# Fitting a nanobody to a NIPSNAP domain

A tyrosine on one of the target's helices stands out in this site, touched by every CDR loop of the starting nanobody. The target is a NIPSNAP domain-containing protein from Halieaceae.

Target sequence: MKNVLLAVLLLLPLGAMAQEDYSWGSYWSVTSVDTMDGRFDDYIADLKKNWRRSLEMQKKDGHVLSYRMFANADKRMGEPDLWLFVEHKSAGSAYDLPYDYWEKMADKLWGSTEKGDKANVKRGELRTIMSSTLLREFDFK

Starting nanobody: QVQLQESGGGLVQPGGSLRLSCAASGSSISIYNMGWYRQPPGKQREWVATIFPGGGAYYADSVKGRFAISRDNAKNTVYLQMNDLKPEDTAVYYCNAFESYLFSWGQGTQVTVSS

Predicted structure:
């Protein structure tokens, strides 16, 4: 049994103990976004071109399980325009992939990592990230 | 766009310690996943550690228990405390800010572990 216990520094129960009322599911990263005035449609086009394509590659490779996009249908002051959800294989696997995986992806999407960096700067002109949250789904038993 | 600058690298004996710093400008790090990668001589850049906005930290197996990543959002800075350093930790260390599928990178700081 590999005892890589984050709980060595935490007071978490042993990982083998069953919980009677619920079970843990997937990890989700959630990005909330506010688009610049007049740029909502431009941002959606950018998401389709760049974000969706990258996630489809990650999904084909087994790192991403699914993704969902929600627009704020009744926006209130201080709320984002969009929530972008990505379901990951594991909490760590979302950000522990080898550098050459990301480099290969950048090559396929833009032709180089440098061009990917320019696309990132350009995307920053369309929206502001309001929050980035890691969630863990759970279900009642 | 966020700009990142690493510091704190140097020459250290095996068993020694170093603390790397990554100063960010142009944007707040409070909303980014922040991380460290390293590139050993003659090898590809490899993942070392990631810290989420909420403080959850994850490590490559090769550094678990020896390295600690932390963030100070008020100073807009990320740190990598490296203890019990080994010759195989010799590399250029890069700080990154992760946004979706793209990394913003620093210039790197050299860490050399040798007697």

Every structure and effect on binding here is computed, not measured. Numbering runs sequentially along each chain, without an antibody scheme. Mutations always belong to the binder, and each variant is compared with the current lead, the best design so far.

## CDR2 and CDR3

Which is predicted to bind more strongly, the F52→L variant or the starting design?

Result: Neither; they look equivalent. In CDR2, phenylalanine rests against target Y95 and L134. The smaller leucine reaches only Y95, suggesting that the L134 contact is dispensable. F52 stays.

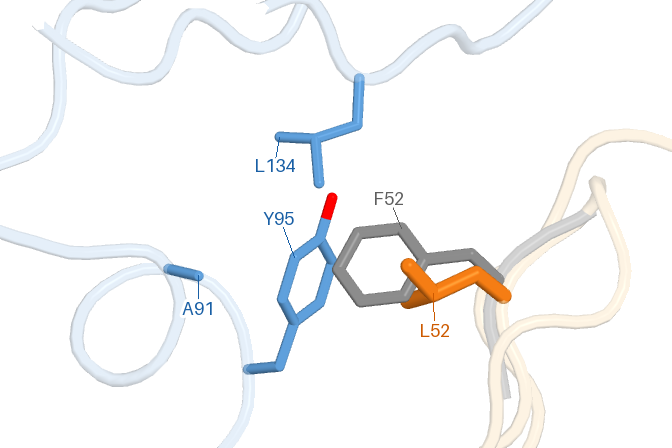
F52→L beside target A91, Y95 and L134, with the old side chain gray, the new one orange and target residues blue. In every panel, a dashed line is a polar contact in that particular model; only those that persist from model to model count as bonds in the text.

What consequence does E99→D in CDR3 have for predicted binding?

Result: Essentially none. Glutamate forms salt bridges with target R123 and R127 and touches I129. The shorter aspartate keeps only the R127 bridge, while binder Y101 gains packing against target R123, perhaps compensating. E99 stays.

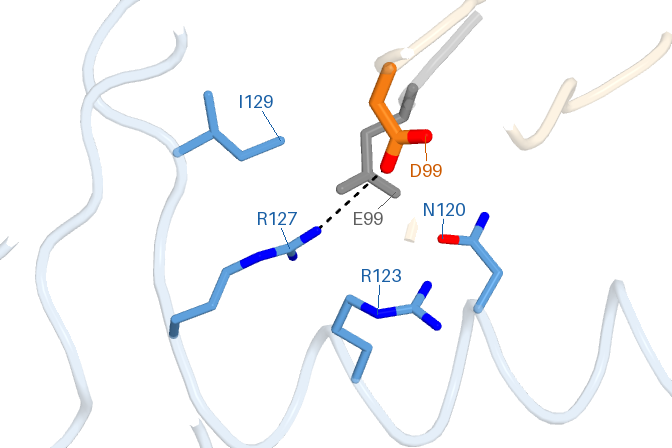
E99→D near target R123, R127 and I129.

Is modelled complex formation favoured by combining T50→Y and F52→V in CDR2 with Y101→W and L102→T in CDR3?

Result: Disfavoured. In the current lead, T50 and F52 touch target Y95, while Y101 and L102 meet target W110. The replacements cannot be placed reliably, so contacts cannot identify the cause. The set is dropped.

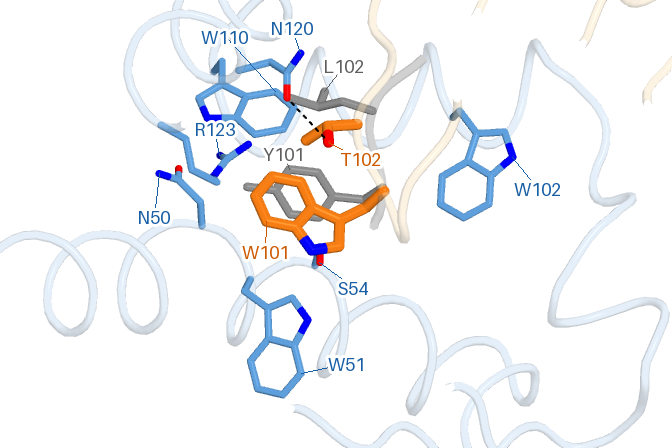
Y101→W and L102→T near target W51, W110 and R123.

How is the computed favourability of binding affected by I31→T in CDR1 together with F52→K, E99→D and S100→G?

Result: It goes down, and the variant is discarded. Polar residues replace the binder's hydrophobic I31 and F52, which may spoil packing against target I129 and Y95, but the pose is too uncertain to tell.

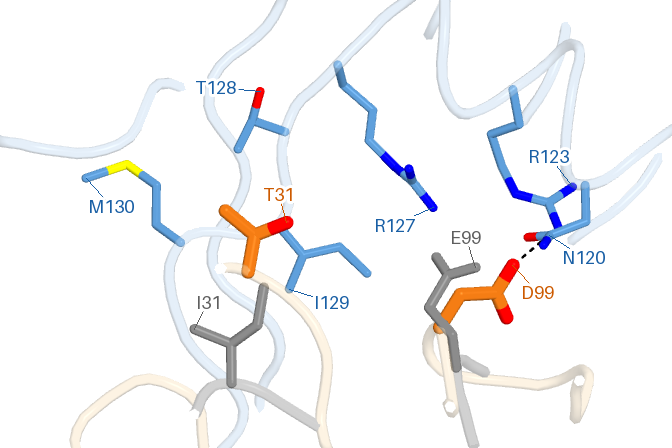
E99→D and I31→T near target R123, R127 and I129.

## Around the target's aromatic residues

Rank N33→P in CDR1 against the current lead: which is expected to bind more strongly?

Result: The variant, which becomes the current lead. Proline gives up asparagine's hydrogen bond to target Y95 but still lies against it, and binder Y101 gains packing with target R123. Proline's restricted backbone may steady the loop.

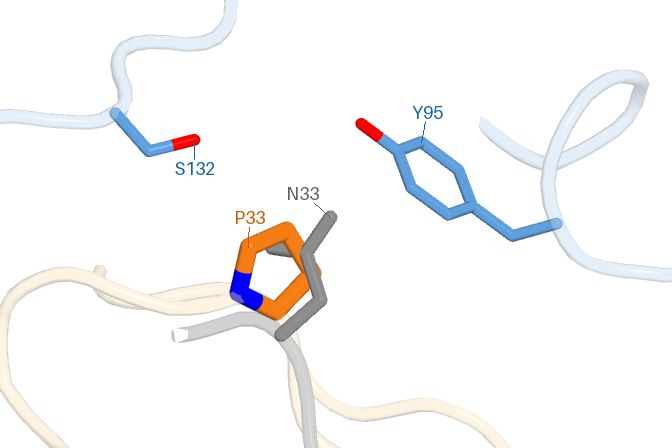
N33→P beside target Y95 and S132.

What does Y101→K do to predicted binding?

Result: Binding becomes weaker, so Y101 stays. Tyrosine lies among target N50, W51, S54 and W110 and hydrogen-bonds to R123. Lysine's placement is uncertain, but a flexible positive chain plausibly suits these rings and the arginine poorly.

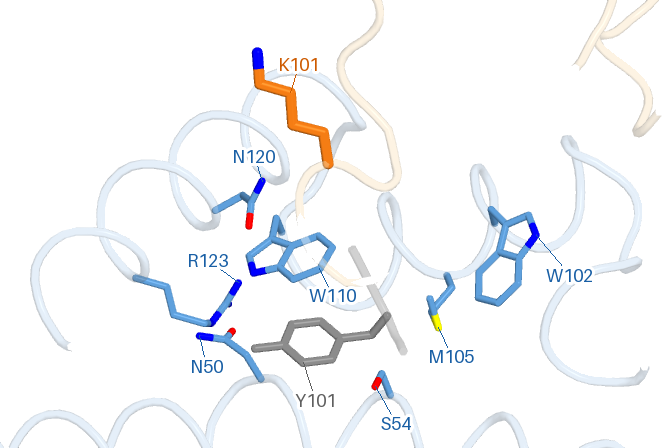
Y101→K, laid onto the earlier pose, near target N50, W110 and R123.

Does F103→P in CDR3 favour or disfavour modelled complex formation?

Result: It is strongly favoured, and the mutation is kept. Both residues touch target W102, so the gain may come from reshaping the loop. Binder S100 gains a hydrogen bond to target N120, and binder L102 trades target N120 for M105 and A106.

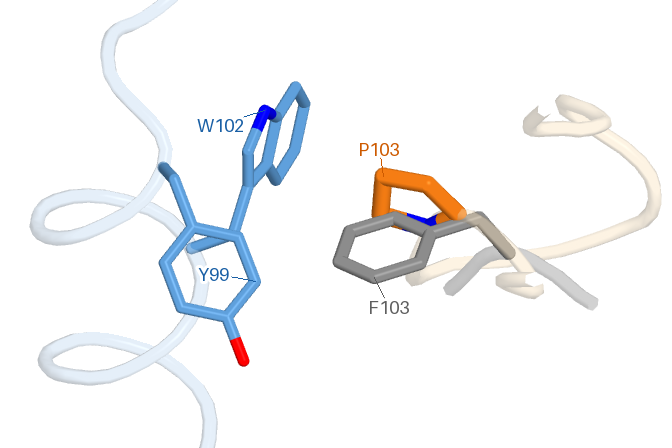
F103→P beside target Y99 and W102.

## CDR3 and the target's strands

How does S100→E affect the computed thermodynamic favourability of binding?

Result: It goes up, and E100 is carried forward. Serine contacts only target N120. With glutamate the pose shifts: its side chain forms salt bridges with target R123 and R127, hydrogen-bonds to Y43 and lies against L84 and I129, while its backbone bonds to W51. A long acidic side chain seems suited to this mix of hydrophobic surface and positive charge. The backbone of binder I31 also gains a bond to target S132.

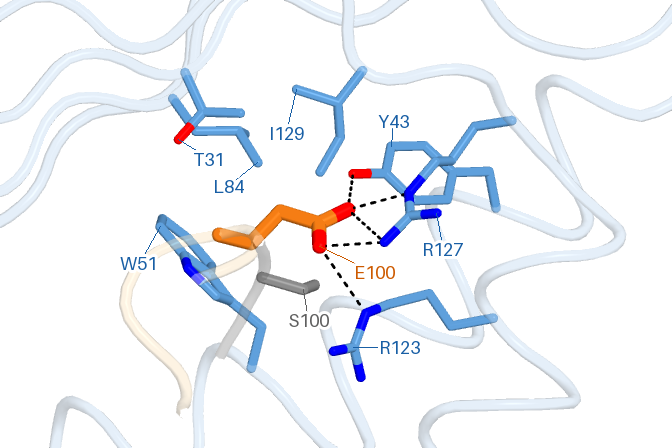
S100→E, with the old binder laid onto the new pose, near target Y43, W51, R123 and R127.

## Beside target Y95 and W102

Which has the stronger predicted binding, F98→Y in CDR3 or the current lead?

Result: Neither, so F98 stays. Both rings sit against target Y95 and W102. The added hydroxyl bonds to the backbone of Y95, perhaps only repaying the cost of leaving water.

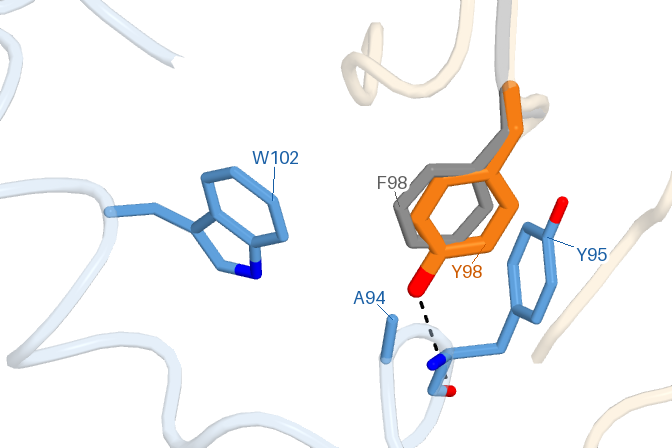
F98→Y beside target A94, Y95 and W102.

What consequence does F52→L have for modelled binding in the shifted pose?

Result: Again essentially none, and it is not adopted. Leucine keeps target Y95 but loses A91 and L134, while binder P53 picks up target S132. An aromatic ring appears optional here.

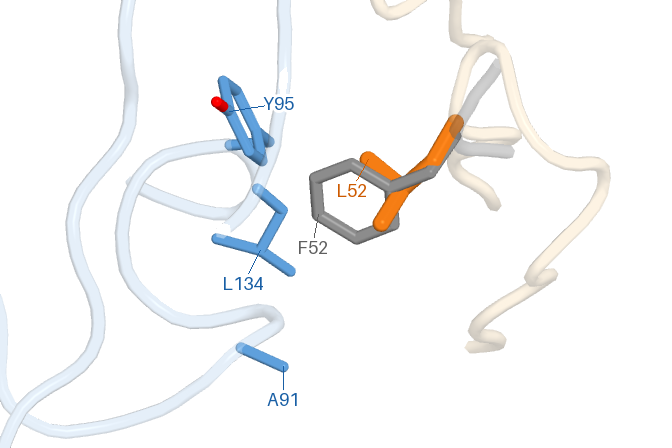
F52→L near target A91, Y95 and L134.

Is predicted complex formation favoured by P103→R?

Result: It is strongly disfavoured, so P103 stays. Arginine still touches target W102 and adds a bond to the backbone of Y95, but binder E100 loses its bond to target W51. As with phenylalanine here, the loop may lack the shape that proline imposes.

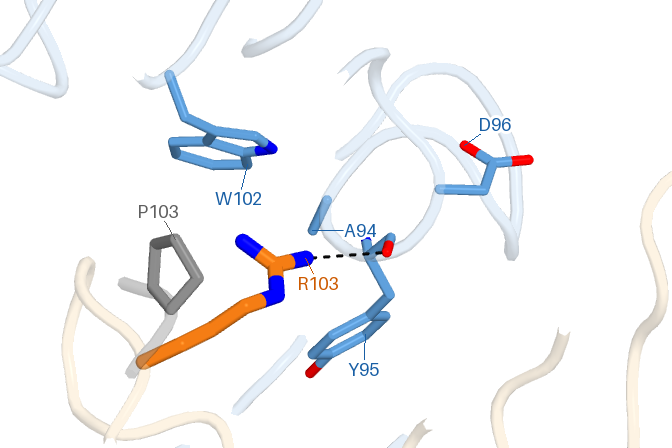
P103→R near target Y95, D96 and W102.

## Across the CDR loops

How does the computed favourability of binding respond to Y32→W in CDR1?

Result: It falls, and Y32 is retained. Either ring touches target I129, but with tryptophan, binder I31 loses its backbone bond to target S132 and binder E99 leaves target I129. The larger ring may displace its neighbours.

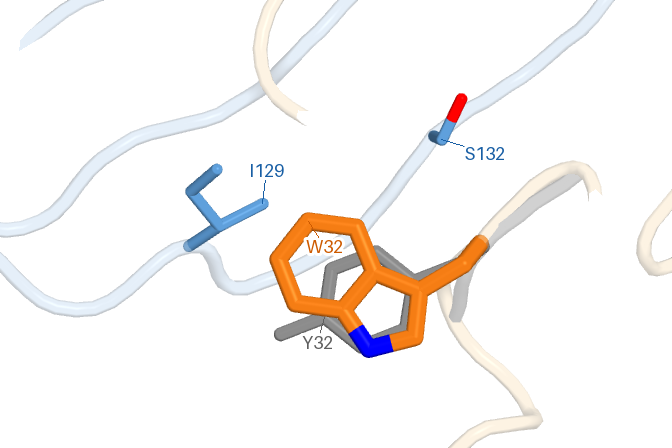
Y32→W beside target I129 and S132.

Rank the combination of F98→Y, E100→M, Y101→F and P103→F against the current lead: which is predicted to bind more strongly?

Result: The current lead, by a wide margin. Methionine keeps contact with target L84 but loses glutamate's salt bridges and hydrogen bonds. Ring 101 moves from a patch including target Q58 and V86 to one around W51 and W110. Losing the charge and the proline probably both matter, though this variant cannot separate them.

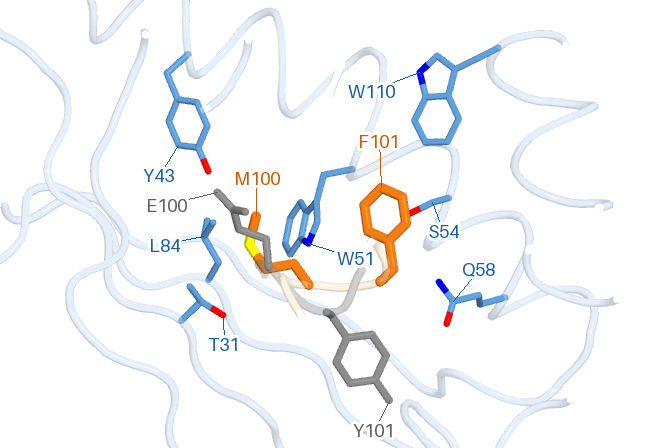
Y101→F and E100→M near target Y43, W51, L84 and W110.

What happens to predicted binding with I31→V, F52→L, Y58→F and L102→G together?

Result: It becomes stronger, and all four are kept. V31 loses target S131 but preserves the backbone bonds to S132. In CDR2, L52 gives up target A91, while F58 keeps A91 and adds Y95. G102 sheds a side chain that only grazes the target, possibly freeing the loop, and binder Y101 gains a bond to the backbone of target D46. No single mutation can take the credit.

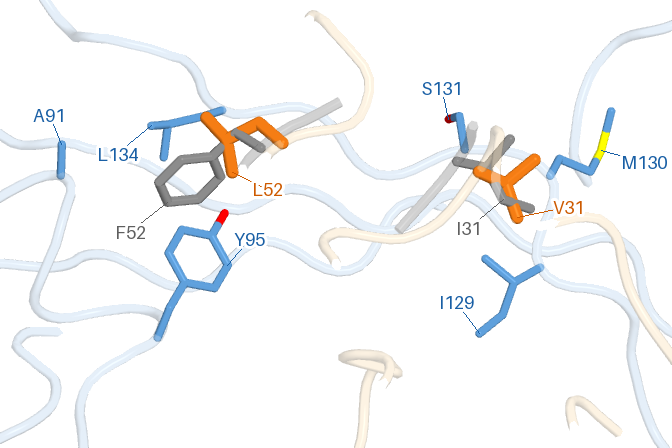
I31→V and F52→L near target Y95, I129, M130 and L134.

Is modelled complex formation favoured or disfavoured by E100→H?

Result: Heavily disfavoured, so E100 stays. Histidine still meets target T31 and L84 but loses the R127 salt bridge and the bonds to Y43 and W51. Binder V31 also loses its bonds to target S132. Filling this space is apparently not enough without the carboxylate.

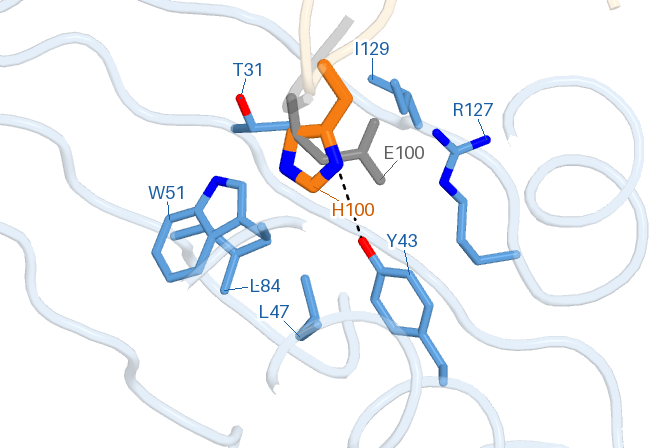
E100→H near target Y43, W51, L84 and R127.

## The whole interface

The best design carries I31→V, N33→P, F52→L, Y58→F, S100→E, L102→G and F103→P. It is predicted to bind far better than the start, with a confidently modelled interface.

Final nanobody: QVQLQESGGGLVQPGGSLRLSCAASGSSISVYPMGWYRQPPGKQREWVATILPGGGAFYADSVKGRFAISRDNAKNTVYLQMNDLKPEDTAVYYCNAFEEYGPSWGQGTQVTVSS

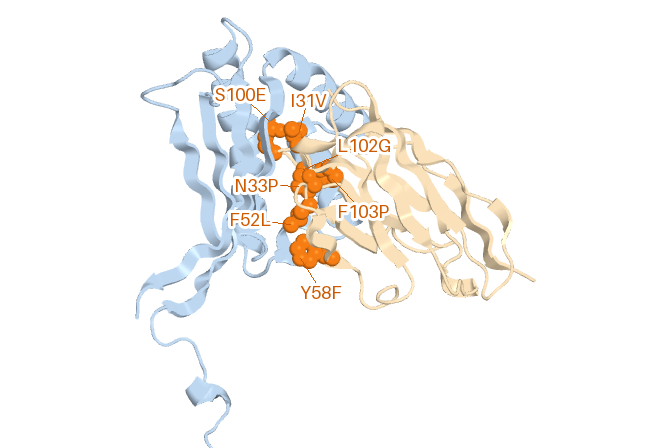
The final complex, with the target pale blue, the binder pale orange and side chains that differ from the start as orange spheres.

The predictions favour glutamate at binder position 100, reaching target Y43 and R127, and prolines at 33 and 103, against target Y95 and W102 respectively. They also favour tyrosine at 101 and a CDR1 backbone bonded to target S132. Hydrophobic side chains at binder positions 52, 58 and 98 surround target Y95, with leucine or phenylalanine serving at 52 and phenylalanine or tyrosine at 98. The unmutated framework residues Y37, R45 and W105 cover target Y99.

The predictions argue against histidine at 100, lysine at 101, arginine at 103 and tryptophan at 32, and against trading the loops' existing fit for an extra hydrogen bond.